A nanobody against a Chloroflexota DUF3764 protein

The starting design is a 126-residue nanobody that sits across the helices and strands of its target, a DUF3764 domain-containing protein from Chloroflexota, possibly represented here by a single domain. All structures and binding outcomes come from computation, not experiment.

Target: MSTIMVINNTVEDYDRWRAIFDSQKDARLEYGIVQKALYQNKAEPNKVIGIFEVEDMARVQAYMKHIEEAGIMDDAGLIDNQATPVNDVS

Starting nanobody: QVQLVESGGGPVEAGGSLRLSCAASGRTFFIFAMAWFRQAPGKEREFLSVLGWFTGSTSIADSVKGRFTMSRDPAKITVYLQMNGLKPEDTAVYYCAAQTTWIRSDGSSPSLYADWGQGTQVTVSS

This is the structural model for those sequences.
């Protein structure tokens, strides 16, 4: 059963973060993580909201281990991350 | 919300050992880290150890390094604190805490943790 995840990130620099985020597209897909939307806060350009569909939470956990061990969060200048699973109530 | 339940506290003689456990439950999908703190009467909460959940890596406060070891059960959301060589000054309420919002830090600030257990009393007699 798939799940929608709302991701709130604060980053040091949007362009630096975006380059690394884009480089991870194929890796996310390999882990069953599909980008549905990406938003940048109009007043705070270094705050980003992502909407992802994830097929298997265990594979997401494996992806998180991968990016943490590889130092990708630090390379991208990630300051904080909040991940919230949500129900589709439309 | 994450519910945290500590266990394994109690009286122990100086020089003895205890193993504390903390089991997490609730409707969260992500726990980024779990940590142990303690609070002696009249003192502020003291950071003891933190474990990064996805990697399993740990960090131990210098004050207890060599005596305390943090570990986890990878099959459950459960962490442990092994305490050896206990001293009367280790007498405190021991708290488990969970970080459900990732923030780049060394994990030692209580403000990083939104969810806390009720604590388990450790009393070390001479």
């Amino acid at each position: 059963m798939s799940t929608i995840m709302v991701i709130n990130n604060t980053v040091e620099d949007y362009d630096r973060w975006r380059a690394i985020f884009d480089s991870q597209k194929d890796a996310r897909l390999e882990y069953g993580i599909v980008q549905k939307a990406l938003y940048q806060n109009k007043a705070e350009p270094n705050k980003v909201i992502g909407i992802f569909e994830v097929e298997d939470m265990a594979r997401v956990q494996a992806y998180m281990k991968h990016i943490e061990e590889a130092g990708i969060m630090d390379d991208a200048g990630l300051i904080d991350n909040q991940a919230t699973p949500v129900n589709d109530v439309s | 919300q994450v519910q945290l339940v500590e266990s394994g506290g109690g009286p122990v003689e100086a020089g003895g050992s205890l193993r504390l456990s903390c089991a997490a439950s609730g409707r969260t999908f992500f726990i980024f880290a779990m940590a142990w703190f303690r609070q002696a009467p009249g003192k502020e909460r003291e950071f003891l150890s933190v474990l990064g959940w996805f990697t399993g890596s740990t960090s131990i406060a210098d004050s207890v390094k060599g005596r305390f070891t943090m570990s986890r059960d990878p099959a459950k959301i459960t962490v442990y604190l092994q305490m050896n060589g206990l001293k009367p000054e280790d007498t405190a309420v021991y708290y488990c805490a969970a970080q459900t919002t990732w923030i780049r830090s060394d994990g030692s600030s209580p403000s990083l943790y939104a969810d806390w257990g009720q604590g388990t009393q450790v009393t070390v007699s001479s």

Numbering is sequential along each chain, with no antibody scheme. In CDR1, Phe29 and Phe30 cover a hydrophobic patch formed by the target's Met5, Met57, Val60, Ala83 and Pro85. In CDR2, Phe54 and Thr55 lie against the target's helical surface between Gln61 and Glu69. In CDR3, Trp102 and Arg104 pair their backbones with the target strand at Asn81 and Ile79. Every mutation is made in the nanobody, on the best design so far, called the working design.

Design 1. I103V shortens a CDR3 side chain that only grazes the target's Ile79 and Asp80. Predicted binding is essentially unchanged, and the starting sequence remains the working design. Valine makes the same light contact, so the missing methyl group probably contributes little.

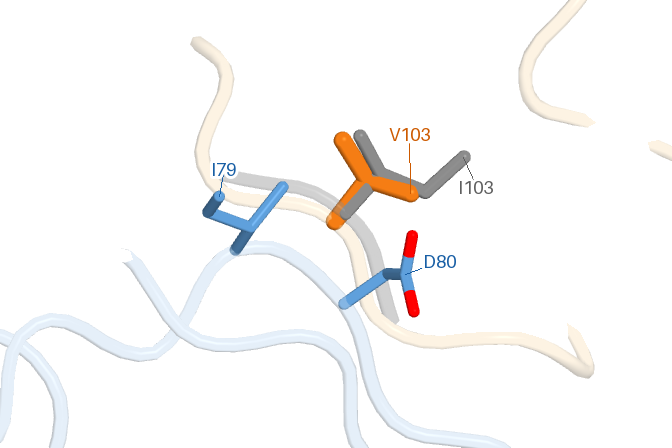
I103V beside target Ile79 and Asp80, with the old side chain gray, the new one orange and the target's residues blue. These views use one predicted model apiece and draw its polar contacts as dashes; a bond that most other predictions lack is treated as absent in the text.

Design 2. R104L replaces an arginine that forms a salt bridge with the target's Glu12 and hydrogen-bonds to the backbone of Leu78 and Ile79. Predicted binding is much weaker, and the mutation is dropped. No reliable pose emerges. Leucine could still pair through its backbone, so the likely loss is arginine's charged, hydrogen-bonding tip.

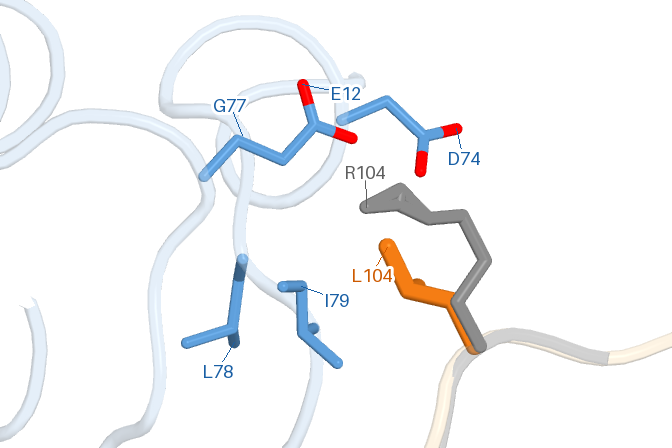
R104L laid onto the earlier design's pose, near target Glu12, Asp74, Leu78 and Ile79.

Design 3. F32L alters a CDR1 residue in slight contact with the target's Met64 and Asn81. The result is far weaker predicted binding, so Phe32 stays. The nanobody cannot be placed with confidence. Such light contacts hardly explain this, though the ring may fill space or support the neighboring loops.

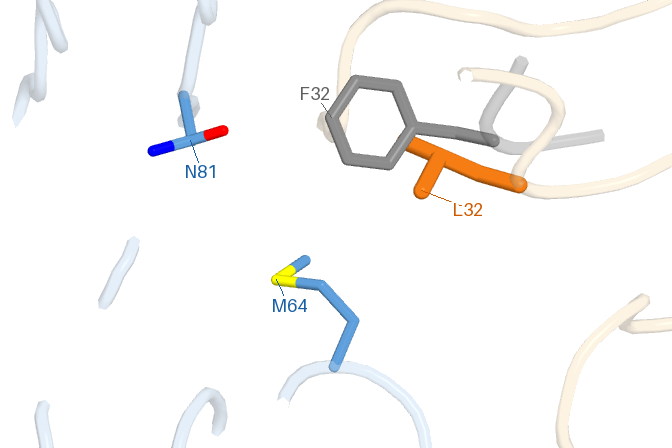
F32L with target Met64 and Asn81.

Design 4. F54K and R104Y change the ring lying on the target's Gln61, Met64 and Lys65, and the arginine paired with its Glu12. Predicted binding becomes much weaker, and neither is kept. The pose is uncertain. Losing the arginine could suffice, given design 2, but a new positive charge near the target's Lys65 may also hurt.

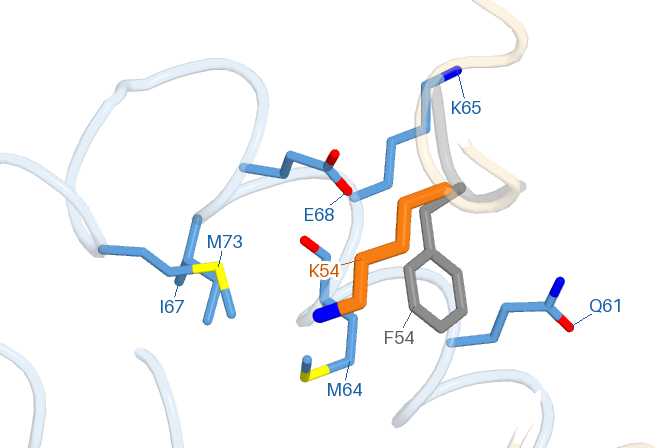
F54K laid onto the earlier design's pose, near target Gln61, Met64, Lys65 and Glu68.

Design 5. F29Y adds a hydroxyl to the ring against the target's Met57 and Pro85, while F54P replaces the ring on its Gln61, Met64 and Lys65. The pair is predicted to bind more weakly and is set aside. There is no dependable pose to inspect. Proline offers less surface and restricts the backbone, making it a plausible but unproven cause.

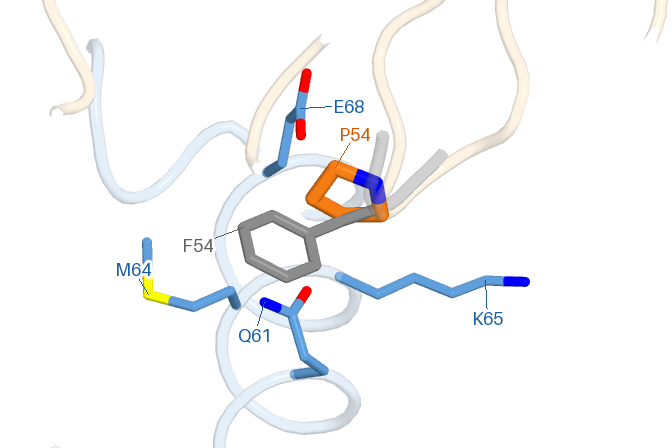
F54P with target Gln61, Met64, Lys65 and Glu68.

Design 6. F30Y, W53F, F54L and T55N come together. Phe30 rests on the target's Met5, Met57, Val60 and Ala83, Trp53 has no steady contact, and Phe54 and Thr55 lie along the helix. Predicted binding is weaker, leaving the working design unchanged. The pose is unresolved. Burying a hydroxyl in Phe30's hydrophobic patch could be costly, as could reshaping CDR2.

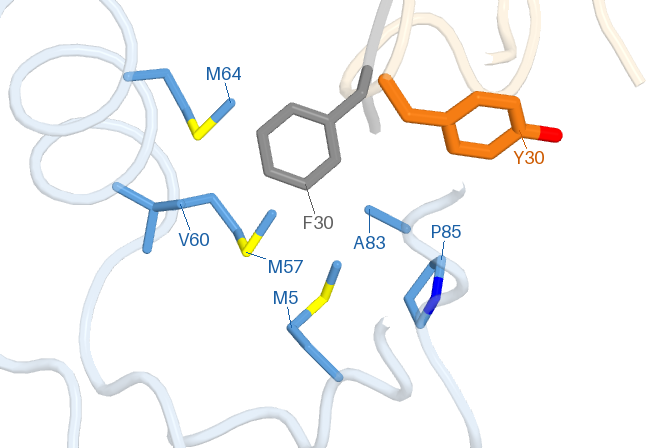
F30Y laid onto the earlier design's pose, among target Met5, Met57, Val60 and Ala83.

Design 7. F54I and T55V change the helix contacts, including threonine's with the target's Glu68 and Glu69. T101M and I103P change residues that brush its strand from Ile79 to Gln82. Much weaker predicted binding rules out the set. No clear pose is found. Proline may distort the paired CDR3 backbone, although no mutation is isolated.

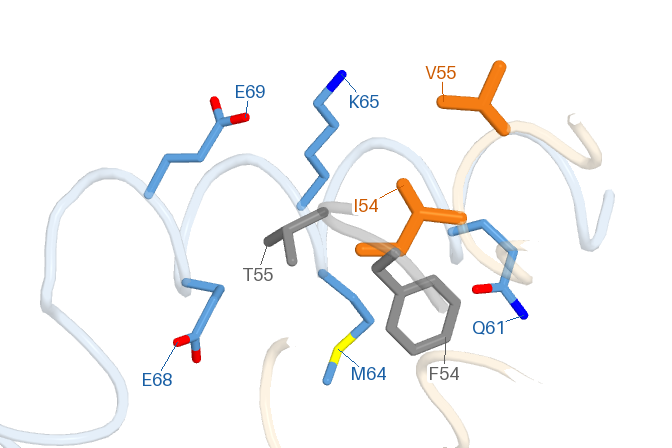
F54I and T55V with target Gln61, Met64, Lys65, Glu68 and Glu69.

Design 8. F32Y adds a hydroxyl to the ring grazing the target's Met64 and Asn81, and F54I replaces the ring on its Gln61, Met64 and Lys65. Predicted binding is much stronger, and this becomes the working design. Tyr32 hydrogen-bonds to the target's Asn81, while Ile54 packs against Met64, Lys65 and Glu68. Elsewhere, Thr101 gains a hydrogen bond to target Gln82, and Arg104 a salt bridge to Glu68. Phe30 trades packing on target Met5, Val60 and Ala83 for a backbone bond with Ala83. Tyrosine plausibly helps by keeping the ring while adding a polar anchor, but the two mutations share the credit.

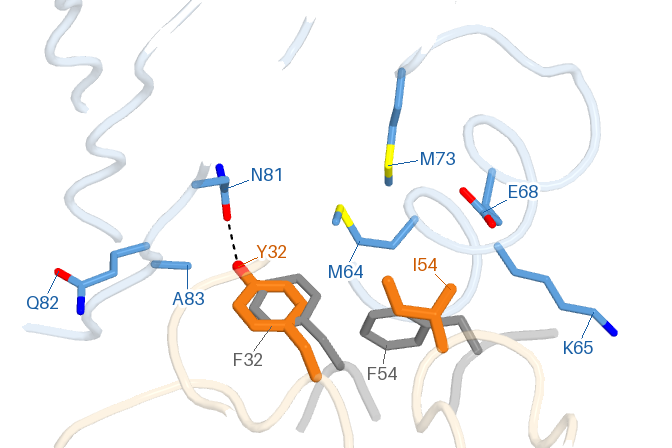
F54I and F32Y with target Met64, Lys65, Glu68 and Asn81.

Design 9. T101H replaces the threonine bonded to the target's Gln82, and R104K the arginine now bridging its Glu68 and Asp74. Together they make predicted binding far weaker, and both are discarded. His101 packs along target Asp80, Asn81 and Gln82 without the hydrogen bond. Lys104 retains Asp74 and pairs its backbone with Ile79, but loses Glu68. Either lost polar interaction could matter; lysine keeps the charge but lacks arginine's broad bonding group.

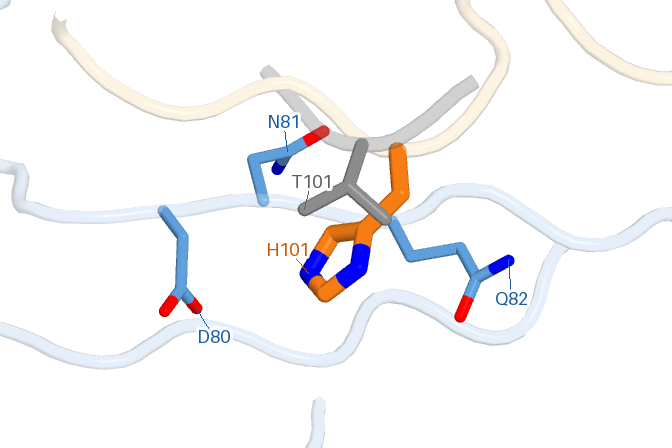
T101H with target Asp80, Asn81 and Gln82.

Design 10. Y32S exchanges the tyrosine bonded to the target's Asn81 for a small polar residue. Predicted binding turns much weaker, so Tyr32 is retained. The model finds no convincing pose. Serine's hydroxyl presumably cannot reach as far, and, as with leucine earlier, the ring's bulk is gone.

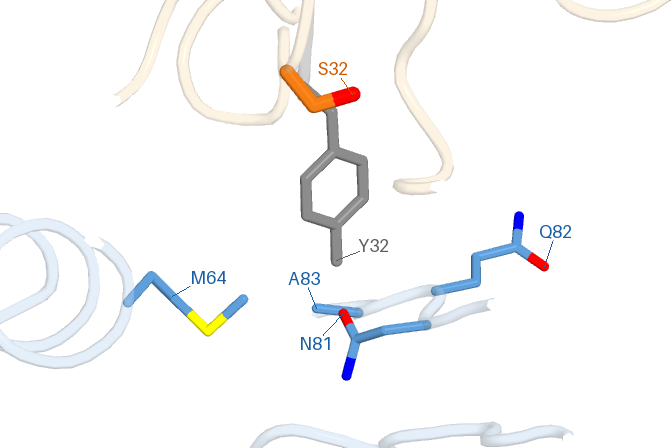
Y32S with target Met64, Asn81, Gln82 and Ala83.

Design 11. G52S adds a side chain at a CDR2 position with no steady target contact. Predicted binding is stronger, and Ser52 joins the working design. Serine makes no steady contact either, so the interface does not explain the gain. Replacing a flexible glycine may help hold the loop in shape.

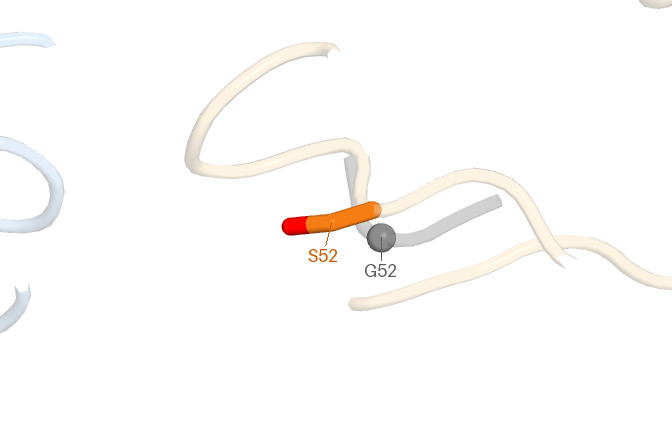
G52S, with no target residue close enough to be drawn.

Design 12. F29G, I54F, T101I and W102R are combined. Phe29 and Thr101 now contact the target's Gln82, and Ile54 its helix. Trp102 packs on target Met73, Leu78 and Ile79. This design has far weaker predicted binding and is abandoned. Gly29 only skims target Ala83 and Pro85, Phe54 returns to its original site, and Ile101 packs without hydrogen-bonding. Arg102 keeps Met73 and the backbone pairing, and bridges to Glu68 as Arg104 switches to Glu12. The new salt bridge apparently cannot offset the lost packing and hydrogen bond.

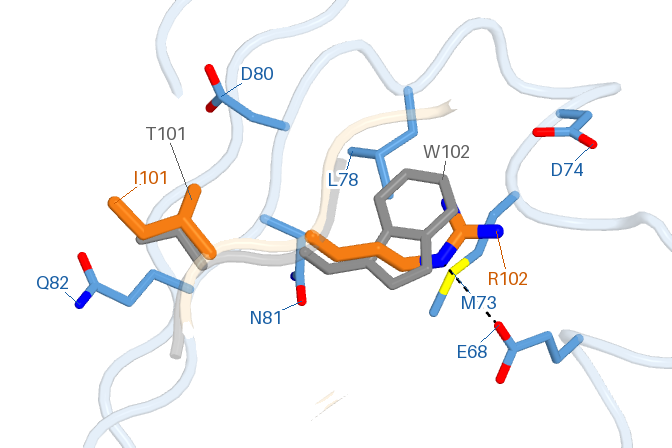
W102R and T101I with target Glu68, Met73, Leu78, Asp80 and Gln82.

Design 13. I54F replaces the isoleucine on the target's Met64, Lys65 and Glu68, and L112D changes a CDR3 residue with no steady contact. Predicted binding comes out weaker, and the working design stands. Phe54 covers target Gln61, Met64 and Lys65, while Asp112 stays off the interface. Ser52 gains a hydrogen bond to target Glu68, but Arg104 loses that partner and Phe30 loses its backbone bond with Ala83. Aspartate might unsettle CDR3, though the two effects cannot be separated.

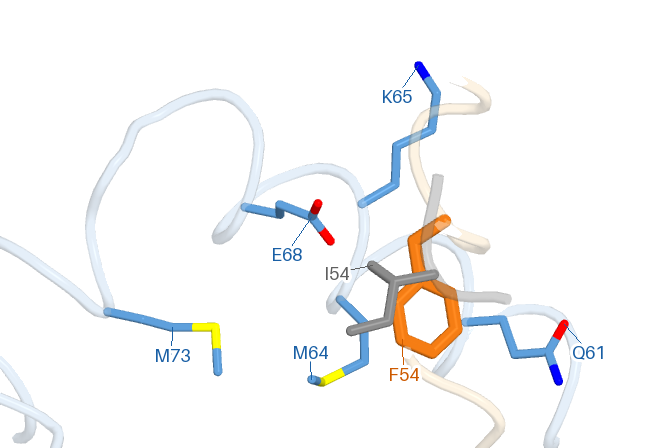
I54F with target Gln61, Met64, Lys65 and Glu68.

Design 14. F29Y, M34F, I54F and S105G are introduced. Phe29 touches the target's Gln82 and Ile54 its helix, whereas Met34 and Ser105 have no steady contacts. Stronger predicted binding makes this the new working design. Tyr29 packs on target Pro85, and Phe54 on Gln61, Met64 and Lys65. Tyr32 adds a bond to the backbone of target Asn81, and Ser52 bonds to Glu68. Arg104 gives up target Glu68 and Asp74, and Phe30 its backbone bond with Ala83. Phe34 and Gly105 make no steady contact but may adjust the loops. Since I54F also appears in designs 12 and 13, its effect probably depends on the accompanying mutations.

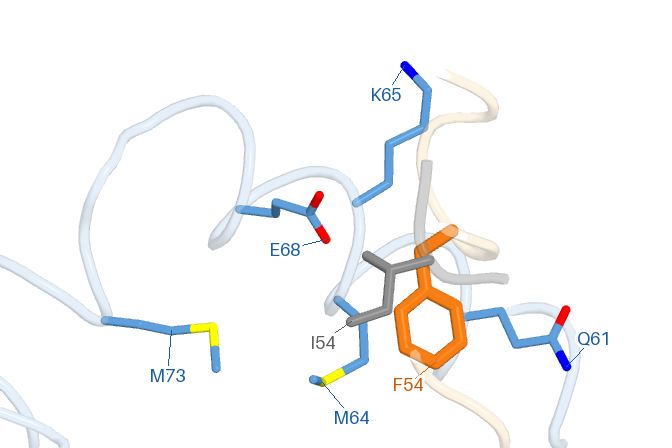
I54F among target Gln61, Met64, Lys65, Glu68 and Met73.

Design 15. T55E changes the threonine against the target's Lys65 and Glu68, and W102D the tryptophan spanning its Met73 and Leu78 through Asn81. Predicted binding is far weaker, and neither mutation survives. No trustworthy pose remains. The likely problems are the loss of a large hydrophobic ring and the arrival of negative charges near target Glu68 and Asp80.

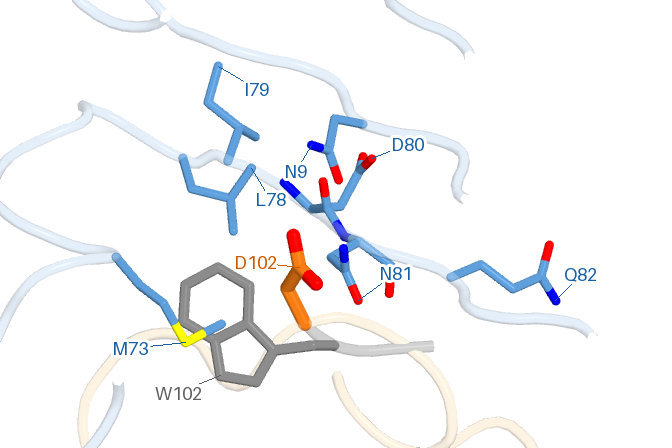
W102D laid onto the earlier design's pose, near target Met73, Leu78, Ile79, Asp80 and Asn81.

Design 16. T55S, W102R, I103P and S109T alter the same threonine and tryptophan, the isoleucine brushing target Ile79 and Asp80, and a serine without steady contacts. The combination is rejected for much weaker predicted binding. Its placement is uncertain. Arginine is probably a poor substitute for tryptophan's flat surface, and proline may again disturb strand pairing.

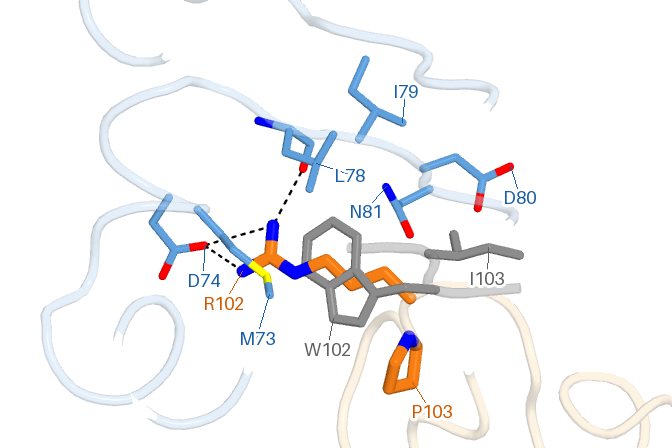
W102R and I103P with target Met73, Leu78, Ile79, Asp80 and Asn81.

Design 17. Y32E and T101I replace the residues hydrogen-bonded to the target's Asn81 and Gln82, respectively. Far weaker predicted binding follows, and the working design is kept. The complex has no well-defined pose. Glutamate presumably fits poorly where a ring sat near target Met64, and isoleucine has no hydroxyl to offer Gln82.

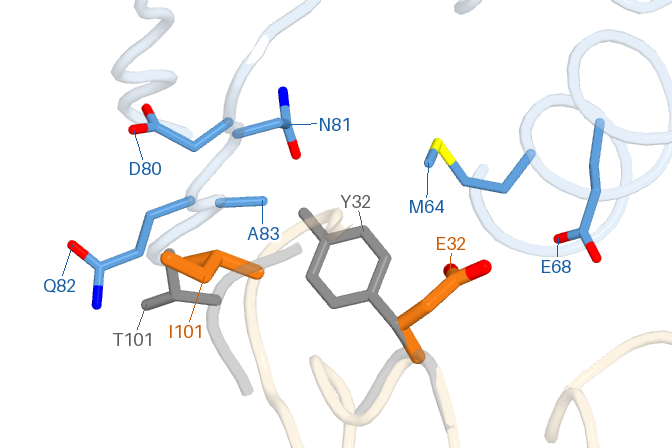
Y32E and T101I laid onto the earlier design's pose, near target Met64, Asn81 and Gln82.

Design 18. F30W enlarges the ring on the target's Met5, Met57, Val60, Met64 and Ala83. F54G and T55G remove side chains from its helix, and T100V changes a residue without steady contact. Predicted binding is weaker, so none is carried forward. Trp30 occupies much the same patch, exchanging target Met64 for Gln61. Gly54 just grazes Gln61, while Gly55 and Val100 make no steady contact. The nanobody's Ile31 and Trp53 gain contacts, but Ser52 and Thr101 lose their hydrogen bonds. Reduced CDR2 packing is a likely contributor.

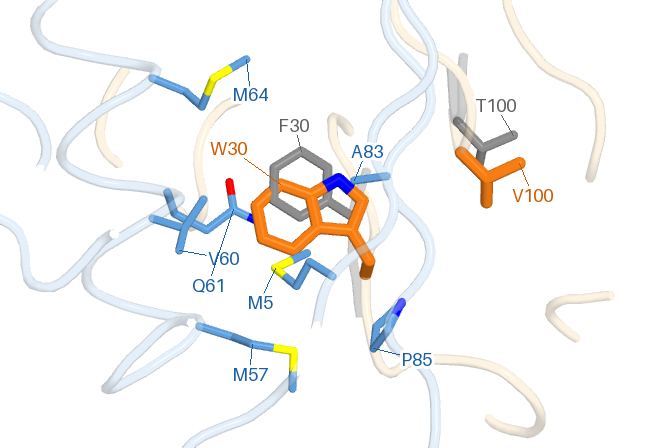
F30W and T100V with target Met5, Met57, Val60, Gln61 and Ala83.

Design 19. Y29L, Y32M, T55A and T101S change residues contacting, in turn, the target's Pro85, Asn81, Lys65 and Glu68, and Gln82. Predicted binding ends up much weaker, and the set is discarded. No pose can be assigned with confidence. Methionine cannot reproduce Tyr32's hydrogen bonds, which may matter, but the other substitutions also trim the interface.

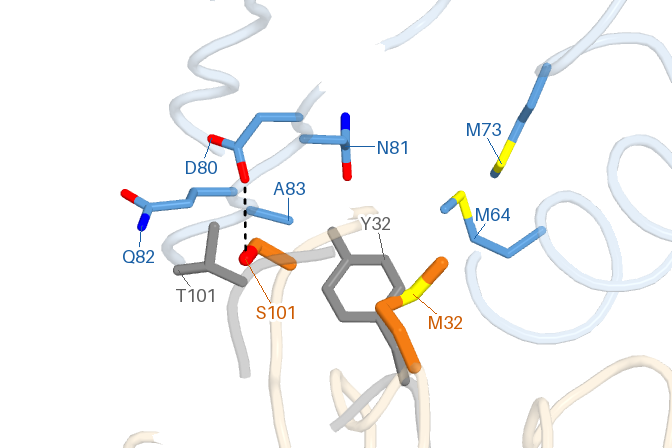
Y32M and T101S with target Met64, Asn81, Gln82 and Ala83.

Design 14 is the best overall, with a confidently modelled interface and much stronger predicted binding than the start. It carries F29Y, F32Y, M34F, G52S and S105G, with position 54 back to phenylalanine.

Final nanobody: QVQLVESGGGPVEAGGSLRLSCAASGRTYFIYAFAWFRQAPGKEREFLSVLSWFTGSTSIADSVKGRFTMSRDPAKITVYLQMNGLKPEDTAVYYCAAQTTWIRGDGSSPSLYADWGQGTQVTVSS

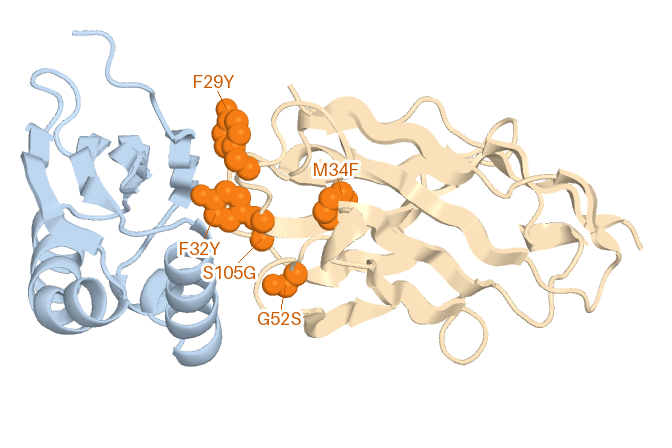
The final complex, with the target pale blue, the nanobody pale orange and side chains that differ from the start as orange spheres.

Against this target, the predictions favor a CDR3 that pairs with the strand at Ile79 and Asn81. They favor tryptophan at nanobody position 102, over target Met73 and Leu78, and arginine at 104, which reaches acidic residues and finally settles on Glu12. Tyrosine at 32 and threonine at 101 supply hydrogen bonds to target Asn81 and Gln82.

Around these, the preferred residues are aromatics at 29 and 30, for target Pro85 and the methionine-rich patch, and phenylalanine or isoleucine at 54, with threonine at 55, for the helix. Serine is favored over glycine at 52 and can bond to target Glu68.

The predictions argue most directly against losing the ring at 32 or the arginine at 104. Charges at 102, prolines at 54 or 103, acid at 55 and glycines at 54 and 55 also look best avoided, though each was tried only alongside other mutations.